Nanobody substitutions against a plasmid stabilization system protein

A tryptophan on a β-strand is the most distinctive residue of this site on the target, a plasmid stabilization system protein. The site also takes in nonpolar helix and loop residues and several lysines and arginines. Every structure and binding effect described here is predicted by computer, not measured.

Target sequence: MTWLVNFSAQAEKFLKQQRIPKDIIYRLIQKALMKFRGERININLKKLGGVWEGFYRIRKGKVRIMAEFNFDNASVYIEVIDWRGNAYKS

Starting nanobody: QLQLVESGGGLVQAGGSMRLSCAASGSVDGYPYGWHRQAPGKQRELVAAILDGLTHYDDSVKGRFTISRDNTKNTVYLQMNSLKVEDTAVYYCARPEGPADDYLYWGQGTQVTVSS

A model of the two together, with the target as the first chain:
Amino acid sequence: MTWLVNFSAQAEKFLKQQRIPKDIIYRLIQKALMKFRGERININLKKLGGVWEGFYRIRKGKVRIMAEFNFDNASVYIEVIDWRGNAYKS
Amino acid sequence: QLQLVESGGGLVQAGGSMRLSCAASGSVDGYPYGWHRQAPGKQRELVAAILDGLTHYDDSVKGRFTISRDNTKNTVYLQMNSLKVEDTAVYYCARPEGPADDYLYWGQGTQVTVSS
């Protein structure tokens, strides 16, 4: 099944400003999906709760991604991309 | 302040190879790095990017260029093979500043000239 990946306005702006091509994000999402299918993949992936119910946090180097995976319709929504430890938590 | 210094550019015949280096004054580990190039009269374009082992290449250089990093030397490389006249440009490395600011650090650039 082909997964659709959509980006929030904040995530789009971050990638453009930081010159990070979306292709790198797509590859990281592919790794997450492989891990959800039970493959042994080296990826920093954590399920979130509370106000982030339904979301996962992915970390790669200094970059953090908050993404919602919808397994019913095979879609991923990238809500946030920012730097690890950023004021976003506040 | 982070400093980036490119080196390795010069004159090379078409079909040749060249390796560019981007020496950083701090750790390169975990930061996204990009090589960009700007030919005369053209906009600066992303050529290759790396984030902790994940790579991206512009279609015009796929299979010919390889981006890599050496964390022990705080250096990012661009290996350029099968060079074409169209690859002639000033090459810049860049890294986002990170949490303190939302703009990129750029090197001074290194000229690559490919002659036929």

Residues are numbered sequentially along each chain, not by an antibody scheme. Each trial alters the parent, the best design so far, mostly in its binding loops, CDR1 to CDR3.

What does L51F/H56L do in CDR2, where L51 rests against target I24, K60 and V63, and H56 against target P21, D23 and I24?

Result: The pair is expected to reduce affinity greatly, and no reliable binding pose emerges. Crowding by phenylalanine or loss of the polar histidine could be responsible.

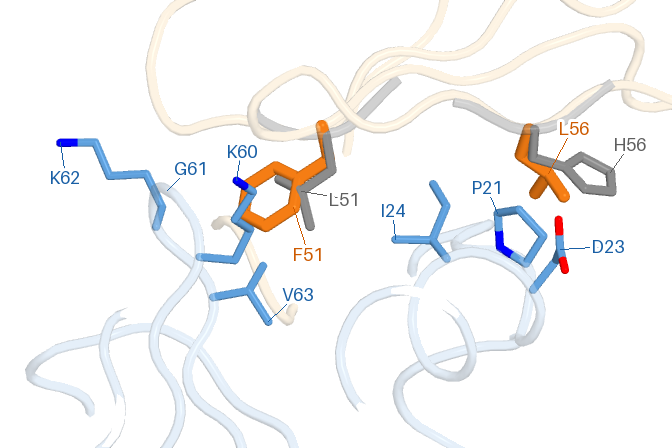
L51F/H56L near target P21, I24, K60 and V63, with old side chains gray, new ones orange and target residues blue. Dashes in these pictures mark polar contacts in a single prediction; the text counts only contacts that most of the models share.

How does G30N/G98L fare, given that CDR1's G30 hydrogen-bonds to target K62, backbone to backbone, and CDR3's G98 grazes target W83?

Result: Sharply reduced affinity is expected, with no convincing placement of the binder. Glycine allows unusual backbone shapes, which either loop may need.

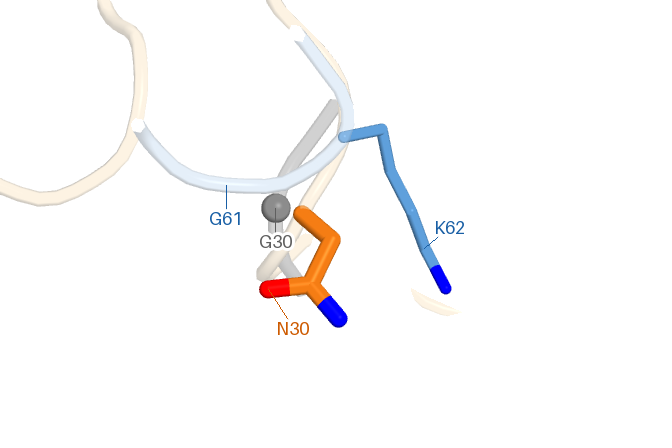
G30N beside target G61 and K62.

What follows from P99R/L104Y in CDR3, where P99 lies against target W83 and L104 against target R19?

Result: This pair is expected to enhance affinity, and the variant becomes the parent. R99 forms a backbone hydrogen bond with W83, while Y104 contacts target Q18 as well as R19. The new bond and the broader ring may both help, but their shares cannot be separated.

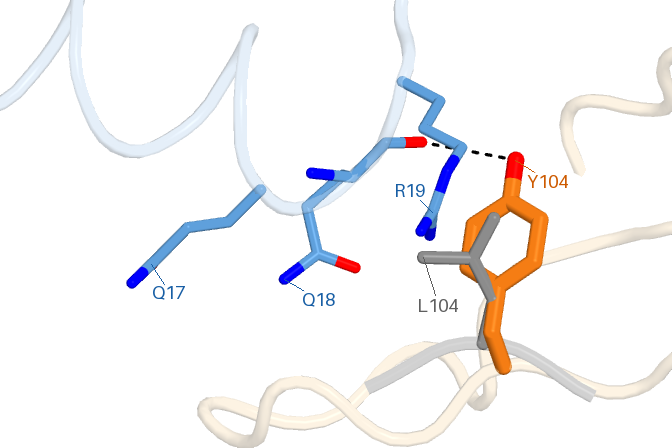
L104Y with target Q17, Q18 and R19.

What about A49D, at a small CDR2 residue that sits against target P21?

Result: Affinity is expected to fall steeply, and the binder finds no dependable pose. A methyl group suits proline's nonpolar ring, whereas aspartate probably brings both excess bulk and an unpaired charge.

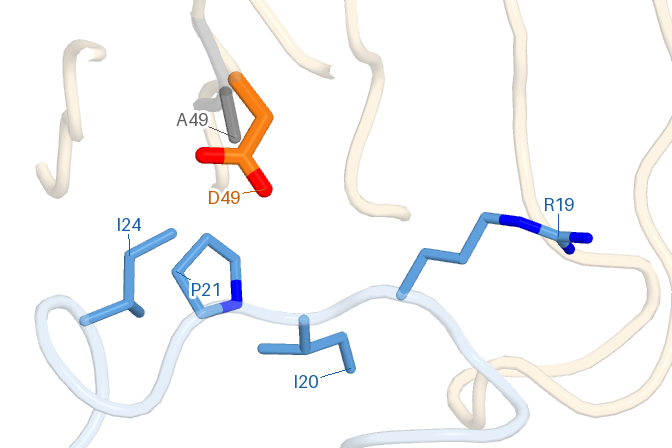
A49D near target I20, P21 and I24.

In CDR2, L54 contacts target I24, L28, K31 and K60, while T55 only brushes target I24 and R27. What does L54H/T55I do?

Result: It is expected to reduce affinity greatly, leaving the pose uncertain. Polar histidine may suit this greasy patch less well than leucine, though T55I could also contribute.

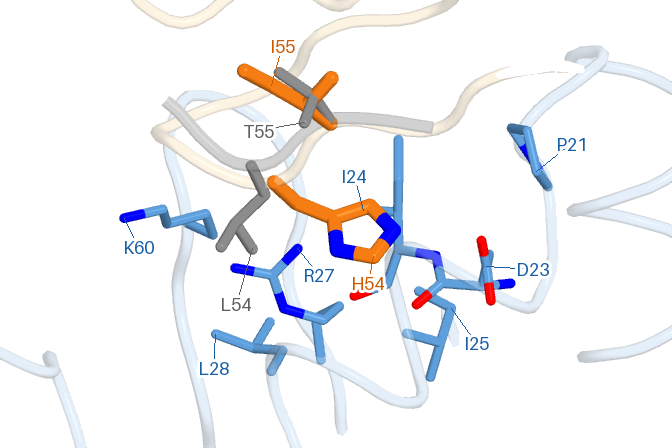
L54H/T55I with target I24, R27, L28 and K60.

Does D102V matter, when this CDR3 aspartate makes only glancing contact with target Q17 and Q18?

Result: Reduced affinity is expected. V102 holds no stable contact and the pose shifts, costing binder D52 its salt bridge to target K60, R99 its bond to target W83, and Y104 its contact with target Q18. The aspartate may support the interface indirectly, through loop shape.

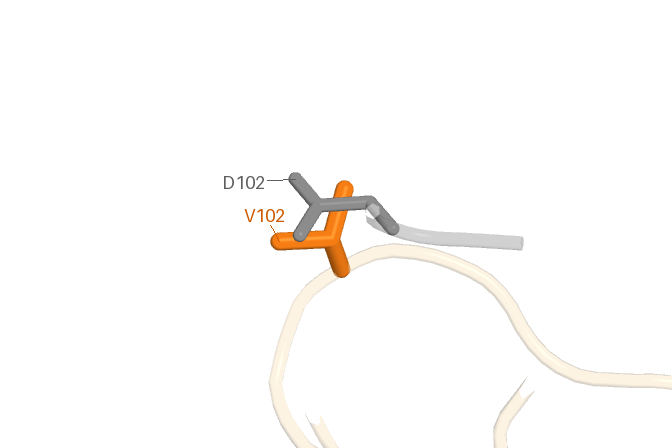
D102V in the binder's CDR3.

What happens with L51E, which places a carboxylate where leucine meets target I24, K60 and V63?

Result: A large reduction in affinity is expected, and no trustworthy pose remains. Although a lysine is nearby, burying a charge against isoleucine and valine probably costs more than any pairing repays.

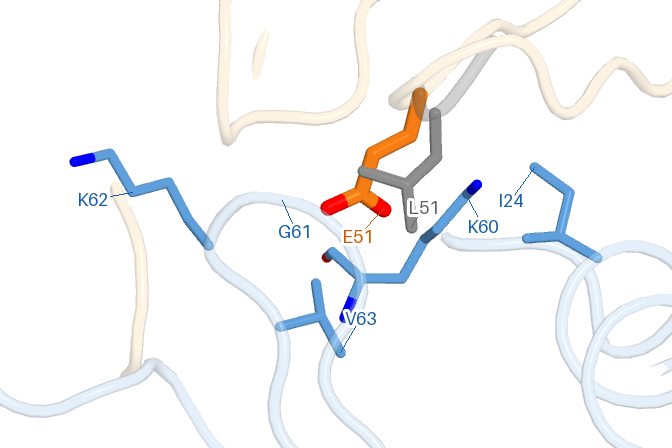
L51E near target I24, K60 and V63.

How does Y31W/G98L compare with the parent, whose CDR1 Y31 leans on target K62 and whose G98 skims target W83?

Result: The pair is expected to reduce affinity. W31 keeps K62 and adds W83, L98 reaches target W83, A87 and Y88, and binder D52 picks up target G61. However, R99 loses its backbone bond to W83, which may outweigh the added packing.

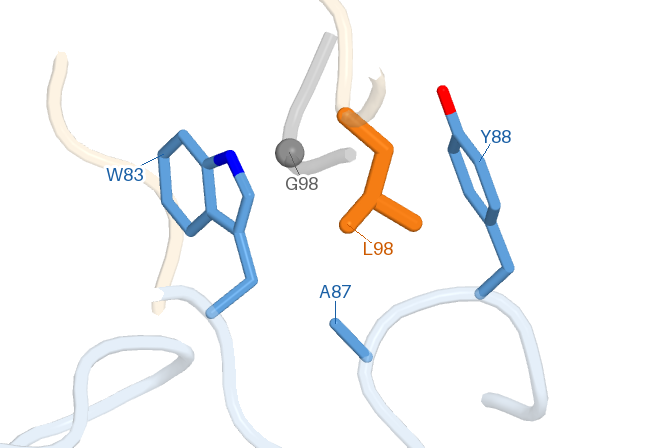
G98L with target W83, A87 and Y88.

What comes of H56K, which replaces the ring lying against target P21, D23 and I24 with a flexible, positive side chain?

Result: Affinity is expected to drop. The binder docks differently, with K56 against target V51 and W52 instead of pairing with D23. Histidine's compact shape may matter more here than an opposite charge.

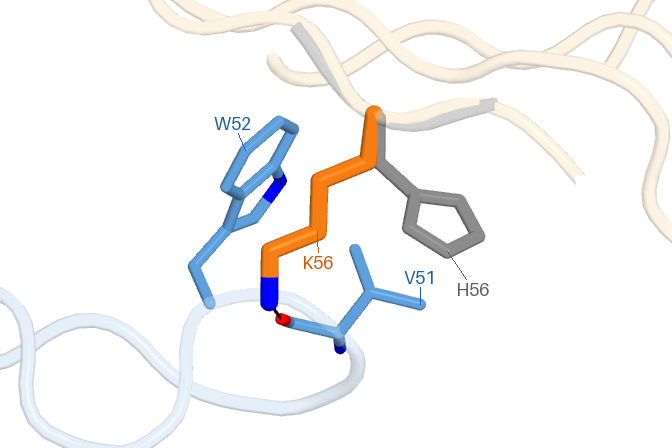
H56K with target V51 and W52.

What does G98F do alone, at the glycine that lightly touches target W83?

Result: It is expected to reduce affinity. F98 settles against W83, but the bond from binder R99 to that residue disappears again. Together with the leucine variants, this suggests that bulk at position 98 disturbs its neighbor.

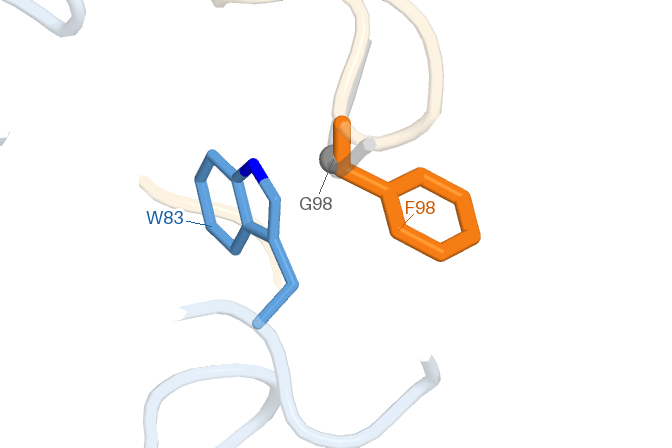
G98F beside target W83.

CDR2's D52 lies against target K60, forming a salt bridge and a backbone hydrogen bond with it. What is the effect of D52Q?

Result: Greatly reduced affinity is expected. In a different pose, Q52 hydrogen-bonds to target R57 and touches target R64. Neutral glutamine cannot form the salt bridge, which probably helps hold CDR2 in place.

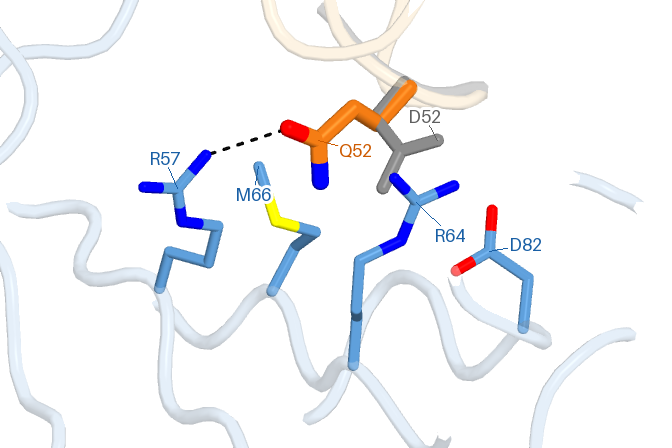
D52Q with target R57 and R64.

How does R99W/Y104D fare, replacing the arginine bonded to target W83 and the tyrosine covering target Q18 and R19?

Result: These substitutions are expected to reduce affinity. The binder reorients, with W99 against target K46, L48 and R57 and D104 lacking a steady partner. Either change could have loosened CDR3's original hold.

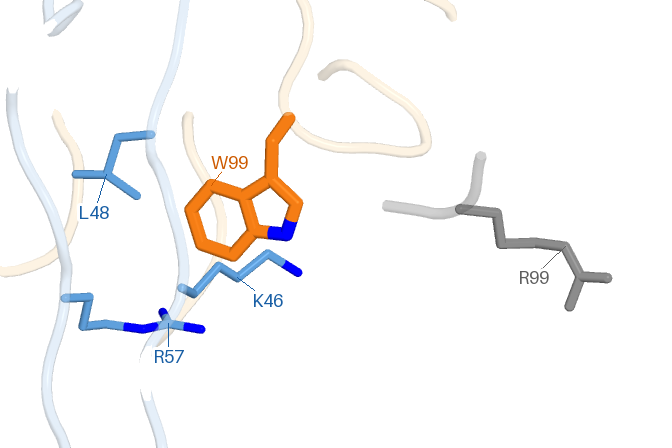
R99W with target K46, L48 and R57.

What about P32A, at the CDR1 proline that touches both target I20 and W83?

Result: Lower affinity is expected. The pose changes, and A32 merely grazes target W52. Proline likely supplies both nonpolar contact and loop rigidity that alanine cannot match.

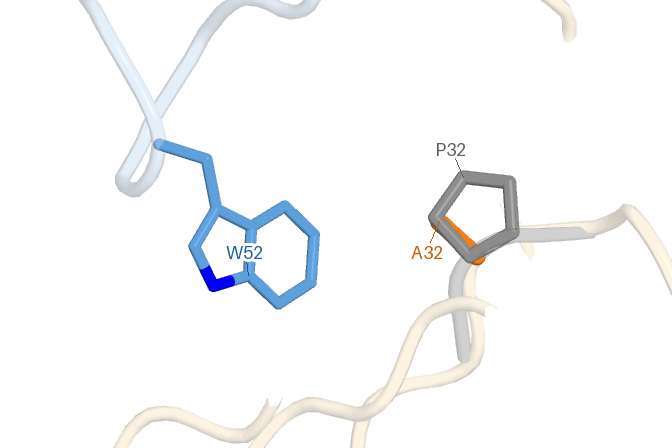
P32A near target W52.

What does Y105L do, at a CDR3 position without a consistent target contact?

Result: Affinity is expected to stay about the same, and the parent is kept. L105 has no regular partner either, which probably explains the tolerance.

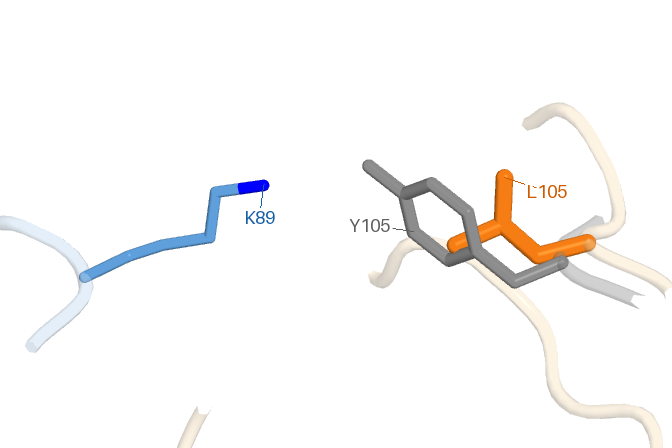
Y105L with target K89.

What follows from H56I/D101N, where H56 meets target P21, D23 and I24, and CDR3's D101 just reaches target Q18?

Result: The pair is expected to reduce affinity severely, and no credible pose is found. Earlier replacements of H56 cast suspicion on the isoleucine, but this trial does not isolate it.

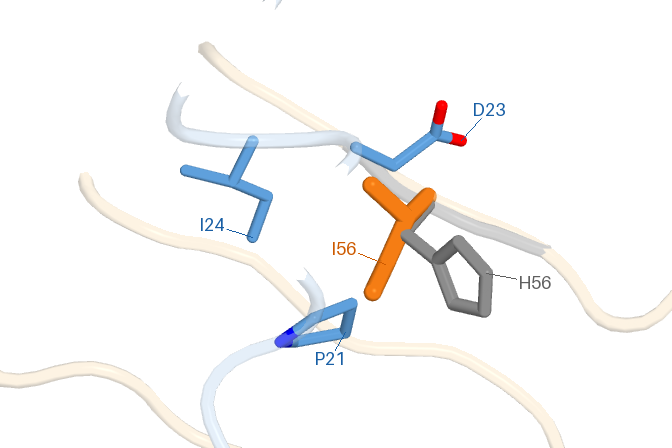
H56I near target P21, D23 and I24.

Binder L51 contacts target I24, K60 and V63, and Y104 contacts target Q18 and R19. How does L51P/Y104F compare?

Result: A steep loss of affinity is expected, with no settled pose. Proline may distort CDR2, a more drastic change than removing tyrosine's hydroxyl, although neither is tested alone.

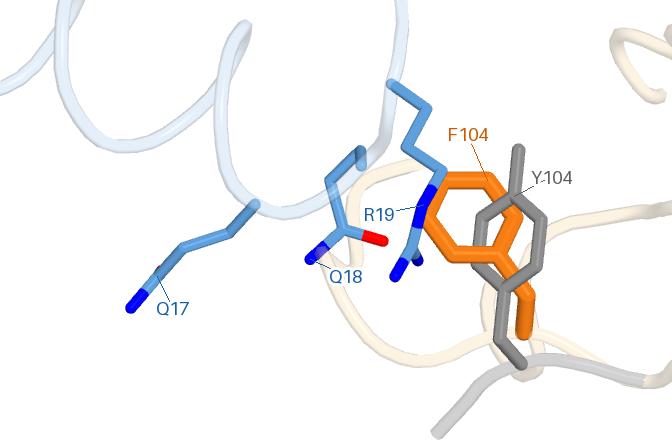
Y104F with target Q17, Q18 and R19.

What happens when L54V shortens the side chain spanning target I24, L28, K31 and K60?

Result: The substitution is expected to reduce affinity. V54 contacts only target I24 and R27, and binder D52 loses its salt bridge to K60. The position seems to need leucine's reach as well as its nonpolar character.

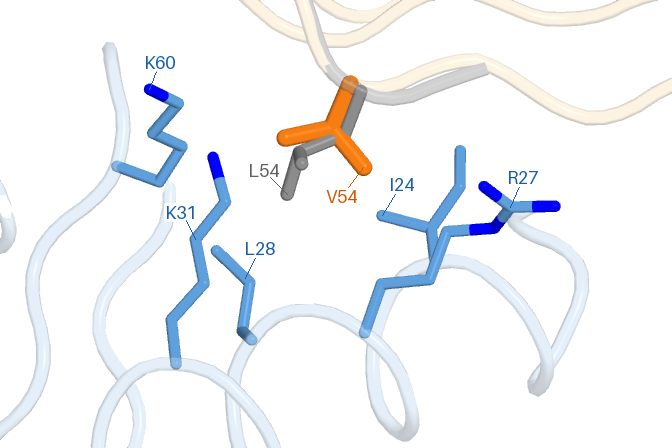
L54V among target I24, R27, L28, K31 and K60.

What does D101G do, removing a CDR3 side chain from a residue in faint contact with target Q18?

Result: Enhanced affinity is expected, and the variant becomes the parent. G101 still only brushes Q18, while binder D52 gains contact with target G61. The local contacts do not explain the gain; a more flexible loop is one possibility.

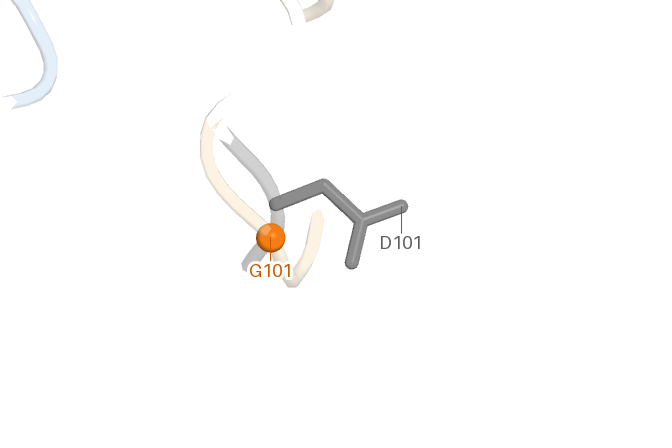
D101G in the binder's CDR3.

How does P96I fare, at the CDR3 proline set against target Q18 and W83?

Result: It is expected to reduce affinity greatly. The binder adopts another pose, in which I96 has no lasting target contact. Proline's ring probably shapes the base of CDR3 while also fitting against the tryptophan.

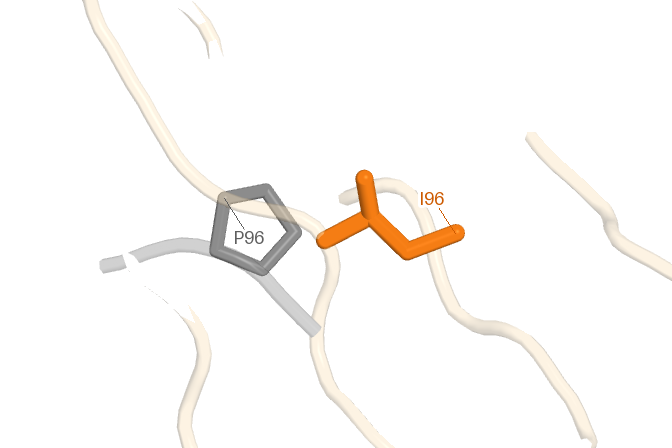
P96I in the binder's CDR3.

The best design of the series carries P99R/D101G/L104Y. It is expected to bind far more strongly than the starting nanobody, and its interface is predicted with moderate confidence.

Final sequence: QLQLVESGGGLVQAGGSMRLSCAASGSVDGYPYGWHRQAPGKQRELVAAILDGLTHYDDSVKGRFTISRDNTKNTVYLQMNSLKVEDTAVYYCARPEGRAGDYYYWGQGTQVTVSS

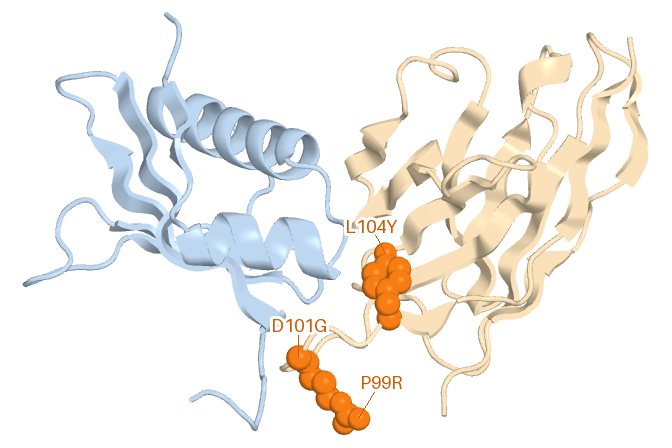
The whole final complex, with the target pale blue, the binder pale orange and P99R/D101G/L104Y marked by orange spheres.

What does this target want from a binder? The predictions favor a closely fitted CDR2: small A49 against target P21, leucines at 51 and 54 around target I24, acidic D52 paired with target K60, and H56, which hydrogen-bonds to target D23 in the final design. They also favor prolines at binder positions 32 and 96 against target W83, with CDR1's G30 and Y31 meeting target K62. In CDR3, they prefer R99 bonded to W83 together with Y104 over target Q18 and R19, plus glycine at 101 and aspartate at 102.

The predictions disfavor negative charge at binder positions 49 and 51, neutral glutamine at 52, a shorter side chain at 54, bulk at 98, and replacement of H56 or either proline. Extra contacts appear to be a poor trade when they displace an existing hydrogen bond.